Reading a nanobody interface with methionine--tRNA ligase

The target, methionine--tRNA ligase from a Nitrososphaeria archaeon (possibly a single domain of it): MRVGRVVKAERVPGTDRLIRLEVDFKDFKKQAITGLGHLYGPEHFLDKEYVFVVNLKPRKMRGLLSDCMILAAVASDEKIVPIAPESPIDVGSPVS

The starting binder, a nanobody of 112 residues: EVQLVESGGGLVQAGGSLRLSCVASGIDYDLLYMAWYRQPPGNERDWVATILDDKIYYADSVKGRFTVSRDNAKNTLYLQMNSLEPEDTATYYCWDQQEAIWGQGTLVTVSS

Structure prediction before any mutation:
């Protein structure tokens, strides 16, 4: 897992729940497709750091590449919170 | 839209076995990043197991007794539960990690 910074965020056209995130990891960029759009707008993620799973098998979701996944704490149907560093840290920092 | 439907729950005696199914509909991709959770009566939802492509992780309380598998041709995730104990009594939920969507749940009751 690594810290990534969201450099672009937008709703996936034709969906209520899917948000496309372009994520910067310093040495490379990856894309996440996440179904958190019923809880958060795209602006929630933009220019913020989160924890991502980066060693995923690439797949397509609604025709869009998904090759990383935002990590979230899951408490209930409506309480799902993305995991972020407590304070700002270098983009691409490994998580252990 | 994506829907997850769990089934296979029921009443079983301690030491028994059940197999739960989670059928996904409205998807155009394989079930690569999935999880099982359970919610005991009056308690919070607890993590049971996660599948990340070809890697499977289990909570310590179920390791060696529960097995996750999937059949992508049927869009189905399975949870094989063996050596059931009364503390396994819960509503079991399927979770798609990328879609951030739950199923409706299936109740498992383990009697002593």
């Amino acid at each position: 897992m690594r810290v990534g910074r969201v450099v672009k965020a937008e709703r996936v056209p034709g969906t209520d729940r899917l948000i496309r995130l372009e994520v910067d990891f310093k040495d490379f960029k990856k894309q996440a497709i996440t179904g958190l759009g019923h809880l958060y707008g795209p602006e929630h993620f933009l220019d913020k750091e989160y924890v991502f799973v980066v060693n995923l098998k690439p797949r397509k979701m609604r025709g869009l590449l998904s090759d990383c996944m935002i990590l979230a704490a899951v408490a209930s149907d409506e309480k799902i919170v993305p995991i972020a560093p407590e304070s700002p840290i270098d983009v691409g920092s490994p998580v252990s | 839209e994506v829907q997850l439907v769990e089934s296979g729950g029921g009443l079983v005696q301690a030491g028994g076995s059940l197999r739960l199914s989670c059928v996904a509909s409205g998807i155009d991709y394989d079930l690569l990043y999935m999880a099982w959770y359970r919610q005991p009566p009056g308690n919070e939802r607890d993590w049971v197991a996660t599948i990340l492509d070809d890697k499977i992780y289990y909570a310590d309380s179920v390791k060696g007794r529960f097995t996750v598998s999937r059949d992508n041709a049927k869009n189905t995730l399975y949870l094989q539960m063996n050596s059931l104990e009364p503390e396994d009594t819960a509503t079991y939920y399927c979770w798609d990690q990328q879609e951030a969507i739950w199923g409706q749940g299936t109740l498992v009751t383990v009697s002593s």

Residues are numbered sequentially along each chain, not by an antibody scheme. The site on the target mixes positively charged residues (Arg17, Lys57, Arg59, Arg62) with nonpolar ones (Leu56, Met61, Met69, Val74, Ile80). At the start, the binder's CDR1 loop lies against target Arg59 and its neighbours, while CDR3 reaches from target Arg17 and Gly35 to Val74 and Ile80. The binder's framework adds a salt bridge from Arg45 to target Asp77.

All the structures and binding outcomes here come from computation, and none has been measured. Each round makes substitutions in the binder and compares the result with the current lead, the best design up to that point.

Q: In round 1, what does p.Ile101Glu do in CDR3?

A: It gives a poorer predicted binder. Binder Ile101 packs against target Arg17, and although glutamate might seem a natural partner for arginine, the variant has no reliable pose. A nonpolar side chain may suit this spot better. The starting design remains the current lead.

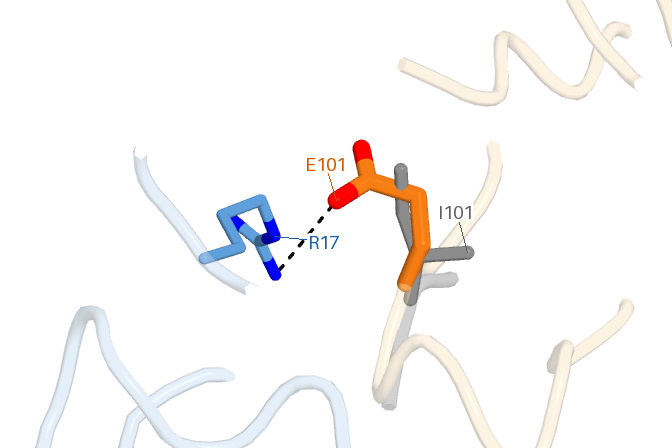
The p.Ile101Glu substitution beside target Arg17, with the old side chain in gray, the new one in orange and target residues in blue. Throughout, dashed lines are the polar contacts of just the one model drawn; the discussion ignores those that don't recur across predictions.

Q: Round 2 changes two CDR3 neighbours. How does p.Gln98Asp/p.Glu99Tyr fare?

A: This is a better predicted binder, and both substitutions are carried forward. Binder Gln98 hydrogen-bonds to target Arg59 and Ser66. Asp98 instead forms a salt bridge with Arg59, keeping the backbone hydrogen bond to target Gly35 and the packing on Met61. Binder Tyr99 gives up the glutamate's salt bridge to target Arg62 and its backbone bond to Arg17, but adds packing on Leu18. Elsewhere, binder Asp53 gains a salt bridge to target Lys57. Charge pairing and ring packing may both help, though their shares cannot be separated.

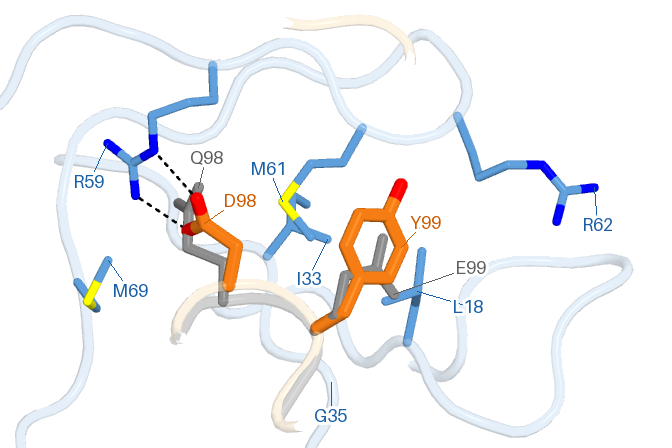
The p.Gln98Asp/p.Glu99Tyr pair among target Leu18, Gly35, Arg59, Met61 and Arg62.

Q: What happens in round 3, with p.Leu32Phe/p.Asp98His in CDR1 and CDR3?

A: The result is a far poorer predicted binder, with no dependable placement on the target. In the current lead, binder Leu32 rests against target Lys57 and Arg59, and binder Asp98 pairs with that same arginine. Histidine removes the negative charge and phenylalanine adds bulk, so either could be responsible.

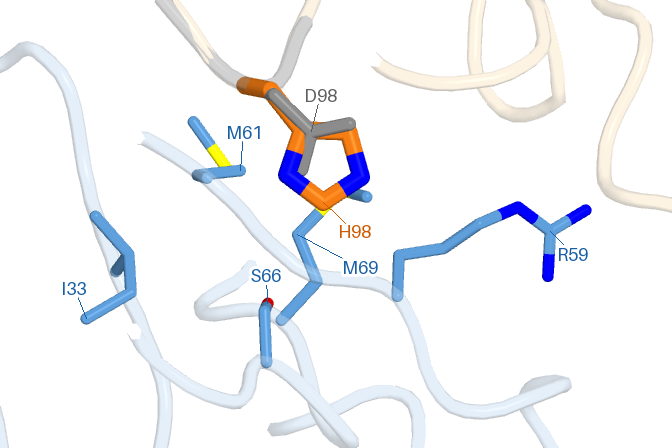
The p.Asp98His substitution near target Arg59, Met61, Ser66 and Met69.

Q: Round 4 tries p.Tyr29Gln/p.Ile101Val, again in CDR1 and CDR3. What follows?

A: Predicted binding is about the same, so the current lead stays. Binder Tyr29 packs on target Arg59 and Met61, whereas Gln29 lies against Arg59 and Lys60. The shorter binder Val101 only grazes target Arg17. Neither the ring at 29 nor full contact at 101 appears essential.

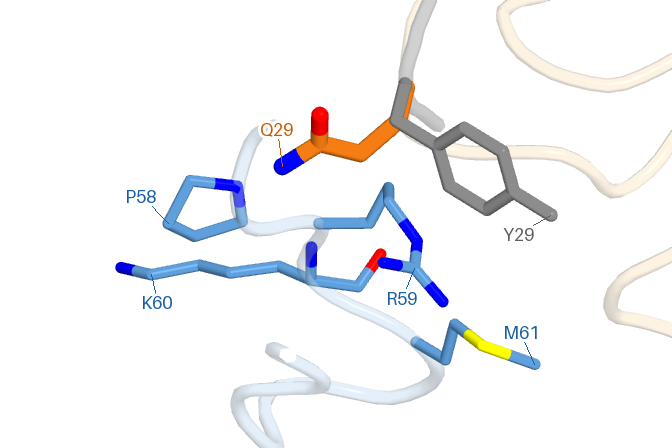
The p.Tyr29Gln substitution beside target Arg59, Lys60 and Met61.

Q: In round 5, what comes of removing a hydroxyl group with p.Tyr99Phe?

A: A poorer predicted binder comes of it, and the tyrosine stays. Binder Phe99 still packs on target Leu18 and Met61, and even gains a backbone hydrogen bond to Arg17. Farther away, binder Tyr33 loses its hydrogen bond to the backbone of target Lys57. The hydroxyl seems to matter, but the local contacts do not show why.

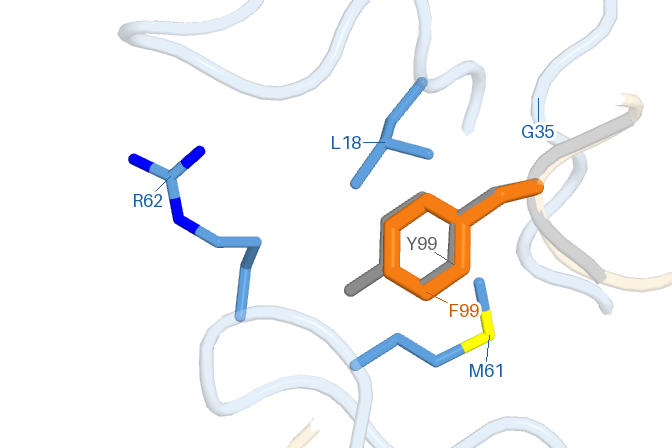
The p.Tyr99Phe substitution near target Leu18, Gly35, Met61 and Arg62.

Q: How does round 6 turn out, with p.Leu32Trp/p.Ile101Pro?

A: The variant is a much poorer predicted binder, and its pose is uncertain. Tryptophan may be too large for the place binder Leu32 occupies against target Lys57 and Arg59. Proline, replacing the isoleucine next to target Arg17, could also distort the CDR3 backbone. Both substitutions are dropped.

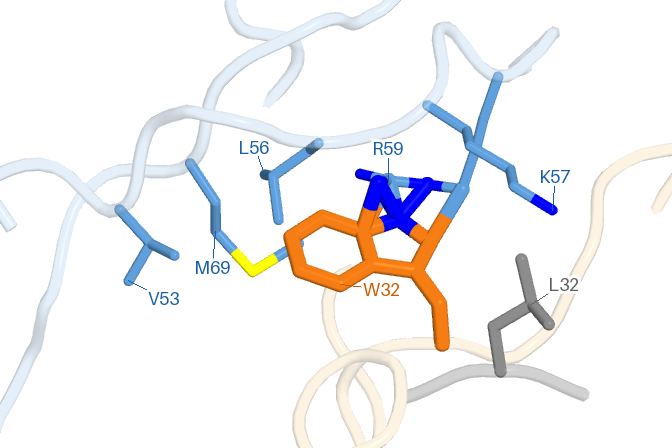
The p.Leu32Trp substitution near target Leu56, Lys57, Arg59 and Met69.

Q: Round 7 adds a ring to CDR1 and takes one from CDR3. What does p.Asp28Tyr/p.Tyr99Gln do?

A: It makes a far poorer predicted binder, for which no trustworthy pose emerges. Binder Asp28 only brushes target Lys60, but its charge may suit this positive surface. Glutamine at binder position 99 lacks the flat ring that lies on target Leu18 and Met61. Either loss might explain the decline.

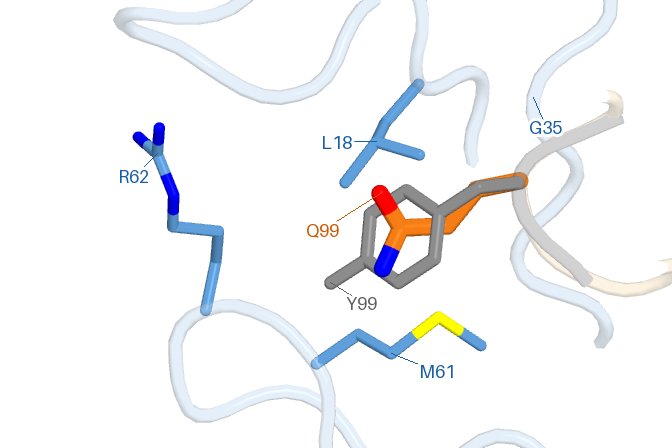
The p.Tyr99Gln substitution near target Leu18, Met61 and Arg62.

Q: In round 8, two CDR1 tyrosines change. What is the effect of p.Tyr29Arg/p.Tyr33Val?

A: Again the design is a far poorer predicted binder, with no settled pose. Arginine at binder position 29 would bring positive charge close to target Arg59. Valine is probably too short to replace binder Tyr33, which packs on target Leu56, Arg59 and Met69 and hydrogen-bonds to the Lys57 backbone. The two effects cannot be told apart.

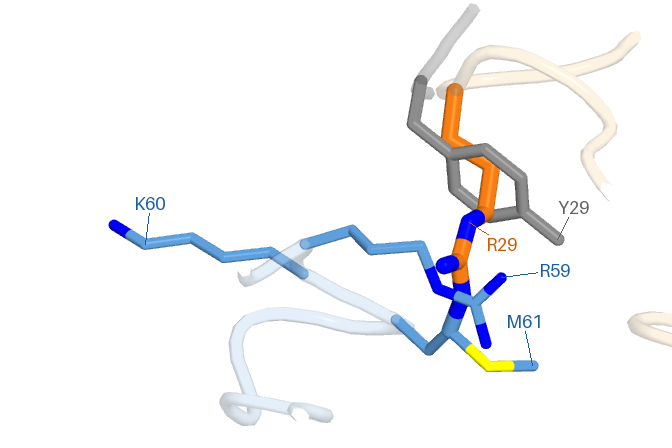
The p.Tyr29Arg substitution beside target Arg59, Lys60 and Met61.

Q: Round 9 swaps the order of acid and ring in CDR3. How does p.Asp98Phe/p.Tyr99Glu compare?

A: It is a much poorer predicted binder and cannot be placed with confidence. The swap removes both the acid that pairs with target Arg59 and the ring that covers target Leu18 and Met61. The loop keeps its net charge, which suggests that the location of each group is what counts.

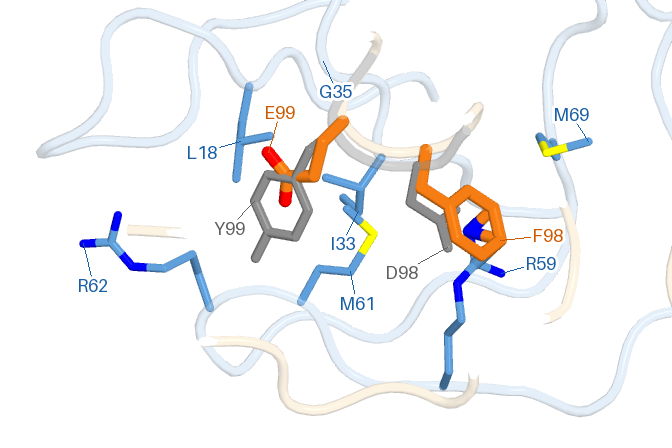
The p.Asp98Phe/p.Tyr99Glu pair among target Leu18, Arg59, Met61 and Arg62.

Q: What about p.Tyr33Lys/p.Ile101Val in round 10?

A: This pair yields a poorer predicted binder whose pose is in doubt. Binder Val101 was tolerated alongside another substitution in round 4, so suspicion falls on binder Lys33, without proof. It replaces a ring lying on target Leu56 and Met69 with a positive charge near target Lys57 and Arg59.

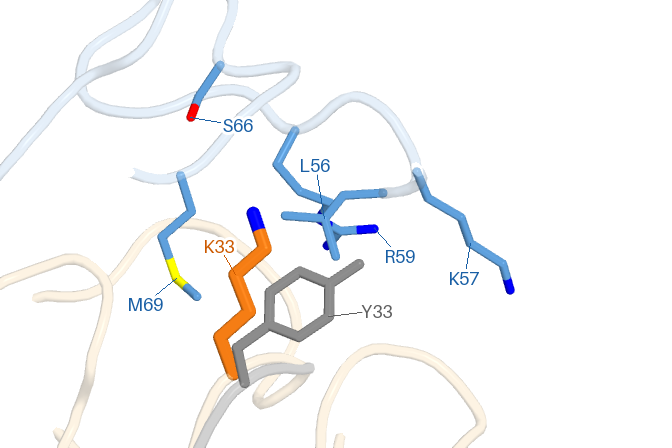
The p.Tyr33Lys substitution near target Leu56, Lys57, Arg59 and Met69.

Q: Round 11 makes a single CDR1 substitution, p.Leu32Arg. What does it do?

A: The current lead holds, since this is a poorer predicted binder. Binder Arg32 keeps the leucine's contact with target Lys57 but loses the one with Arg59. Binder Tyr33 also loses its bond to the target Lys57 backbone, while binder Trp102 gains one to the backbone of target Ser76. Repulsion from the target's positive side chains is a plausible cause.

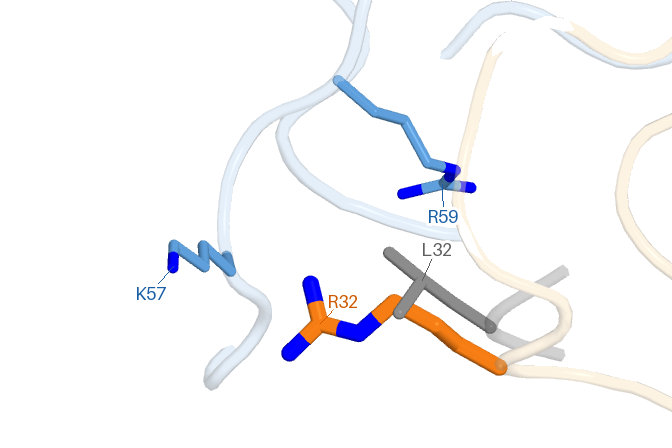
The p.Leu32Arg substitution beside target Lys57 and Arg59.

Q: In round 12, both CDR1 tyrosines become other rings. Where does p.Tyr29Trp/p.Tyr33His lead?

A: It leads to a better predicted binder, and both substitutions join the current lead. Binder Trp29 covers target Arg59 and Met61 as the tyrosine did, with a broader ring. The smaller binder His33 keeps target Leu56 and Met69 but lets go of Arg59 and the Lys57 backbone.

Binder Gly26 and Asp28 now hydrogen-bond to target Arg62, and Asp28 also packs against it. In exchange, the binder loses the Asp53 salt bridge to target Lys57, the Tyr99 contact with target Met61 and the Ile101 contact with target Arg17. CDR1 may be settling into a more favorable position, though neither substitution can take sole credit.

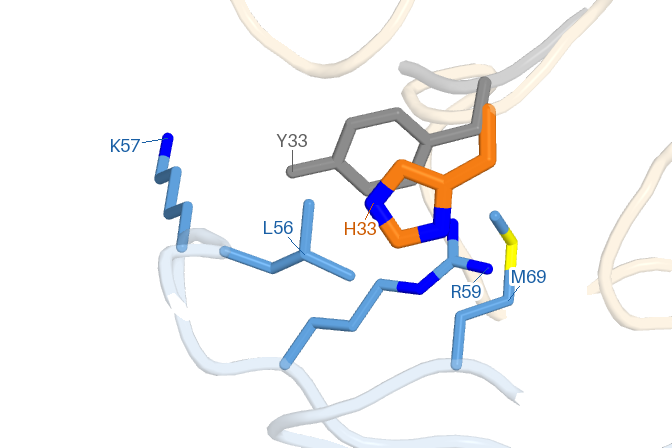
The p.Tyr33His substitution near target Leu56, Lys57, Arg59 and Met69.

Q: Round 13 turns to CDR2. What is the outcome of p.Asp53Ser?

A: Serine makes a poorer predicted binder and is not kept. Binder Asp53 packs against target Leu56 and Lys57 and hydrogen-bonds to the lysine's backbone, while Ser53 hardly reaches either residue. The aspartate's extra length, and perhaps its charge, seem useful here.

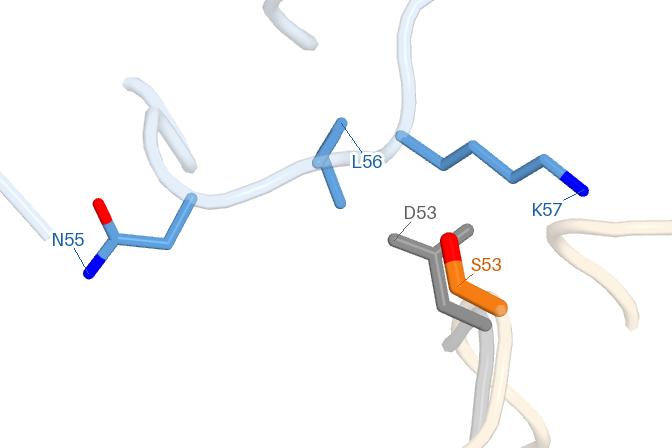
The p.Asp53Ser substitution beside target Asn55, Leu56 and Lys57.

Q: And p.Tyr57Asn, also in CDR2, in round 14?

A: This one is a better predicted binder and becomes the current lead. Neither tyrosine nor asparagine at binder position 57 makes a lasting contact with the target, so the contacts do not explain the gain. An indirect effect on the loop is possible.

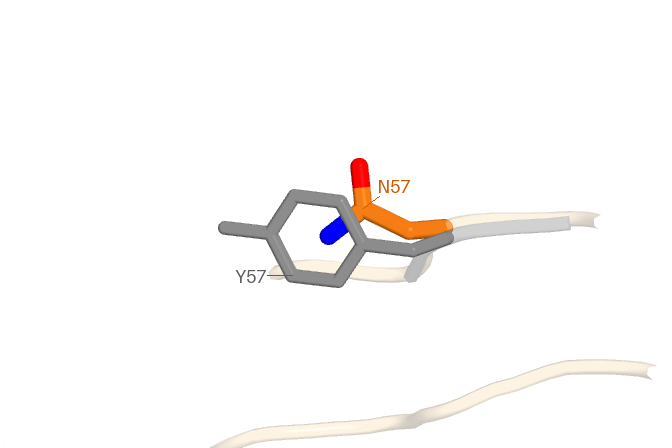
The p.Tyr57Asn substitution, with no target residue close enough to be drawn.

Q: Round 15 tests p.Asp98Phe by itself. How does it fare?

A: It is a far poorer predicted binder. Binder Phe98 keeps the backbone bond to target Gly35 and the packing on Met61, and adds contacts with target Leu18 and Ile33. Binder Leu32 also regains contact with target Arg59. However, the aspartate's salt bridge to Arg59 and its contact with target Met69 are gone. With this substitution isolated, the likely lesson is that extra nonpolar packing cannot replace the charge pair.

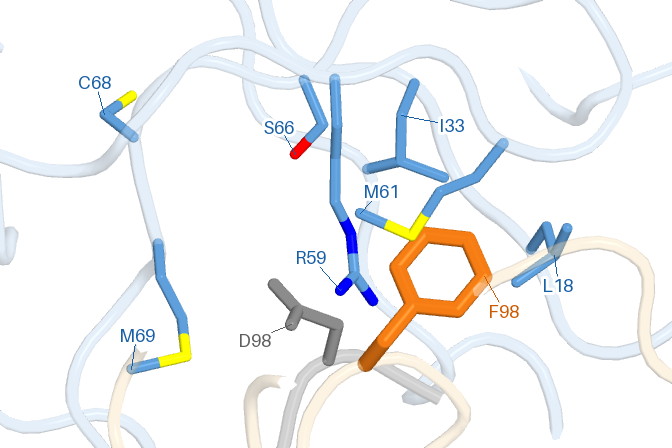
The p.Asp98Phe substitution among target Leu18, Ile33, Arg59, Met61 and Met69.

Q: In round 16, what do two asparagines do in p.Asp98Asn/p.Tyr99Asn?

A: They produce a much poorer predicted binder. Binder Asn98 retains the backbone bond to target Gly35 but offers Arg59 only a hydrogen bond in place of a salt bridge. Binder Tyr99, which by now packs on target Arg17 and Leu18 and bonds to Arg17 through its backbone, gives way to a residue that only skims the surface. Binder Asp28 also loses its packing and salt bridge with target Arg62. Lost charge and lost packing may both contribute.

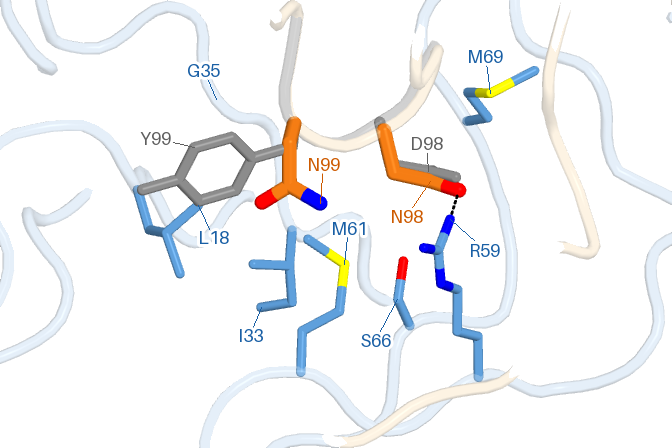
The p.Asp98Asn/p.Tyr99Asn pair near target Leu18, Gly35, Arg59 and Met61.

Q: Round 17 lengthens an acid in CDR1. What does p.Asp30Glu change?

A: Predicted binding hardly moves, and the aspartate is retained. Both residues hydrogen-bond to target Arg59 through the binder's backbone, which probably explains why side-chain length matters little.

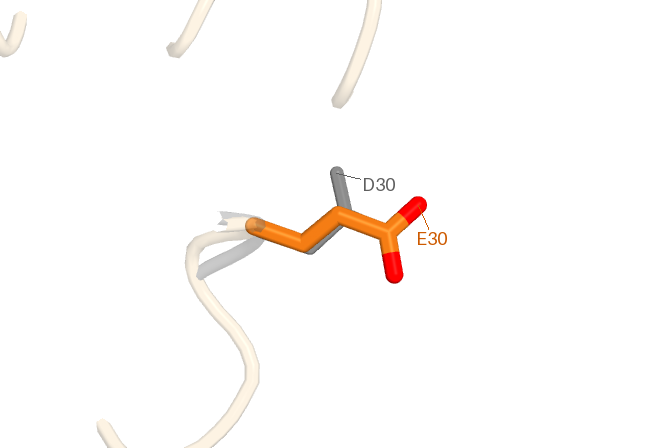
The p.Asp30Glu substitution, with no target residue near enough to be drawn.

Q: In round 18, how does the CDR2 substitution p.Ile56Leu compare?

A: It is neither a better nor a poorer predicted binder to any clear degree, so the current lead stands. These similar nonpolar side chains both lack a persistent contact with the target.

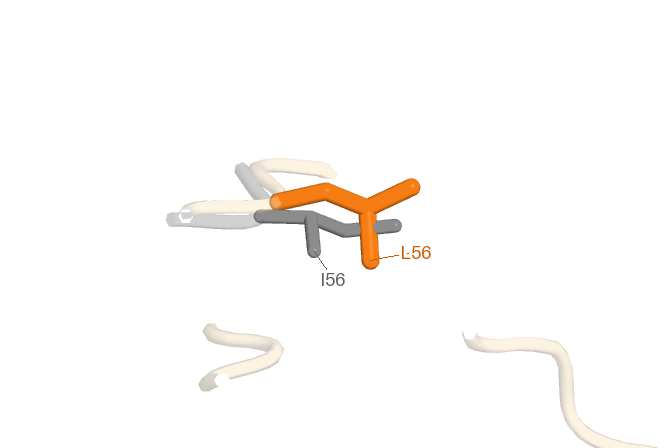
The p.Ile56Leu substitution, with no target residue within drawing range.

The best design overall is the one from round 14, carrying p.Tyr29Trp/p.Tyr33His/p.Tyr57Asn/p.Gln98Asp/p.Glu99Tyr. It is a far better predicted binder than the start, and its interface is modelled with confidence.

Its sequence: EVQLVESGGGLVQAGGSLRLSCVASGIDWDLLHMAWYRQPPGNERDWVATILDDKINYADSVKGRFTVSRDNAKNTLYLQMNSLEPEDTATYYCWDQDYAIWGQGTLVTVSS

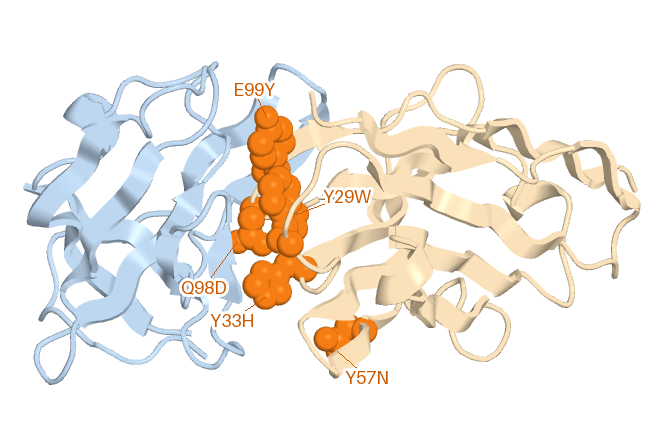
The whole final complex, with the target in pale blue, the binder in pale orange and the side chains that differ from the start as orange spheres.

What this target wants, as far as the predictions go, is well-placed acids beside rings that cover its nonpolar patches. In CDR3 they favor binder Asp98, paired with target Arg59 and held to Gly35 by its backbone, followed by Tyr99 against target Arg17 and Leu18. In CDR1 they favor the combination of Trp29 on target Arg59 and Met61 with His33 on target Leu56 and Met69, while binder Asp28 engages target Arg62. In CDR2, binder Asp53 and Asp54 meet target Lys57, and binder Asn57 is preferred for reasons that remain unclear.

The rest of the modelled interface includes binder Trp95 and Trp102 on target Val74, binder Ala100 on target Gly35 and Leu36, and binder Arg45 paired with target Asp77. These positions were never varied, so their best side chains are unknown.

The predictions argue against phenylalanine at binder position 98 or 99, serine at 53 and arginine at 32. Less certainly, because the evidence comes from paired substitutions, they disfavor large rings at 32, arginine at 29, and lysine or valine at 33. Negative charge is not welcome everywhere, as glutamate at binder position 101 suggests: the predictions favor it where it has a positive partner in reach and displaces no useful packing.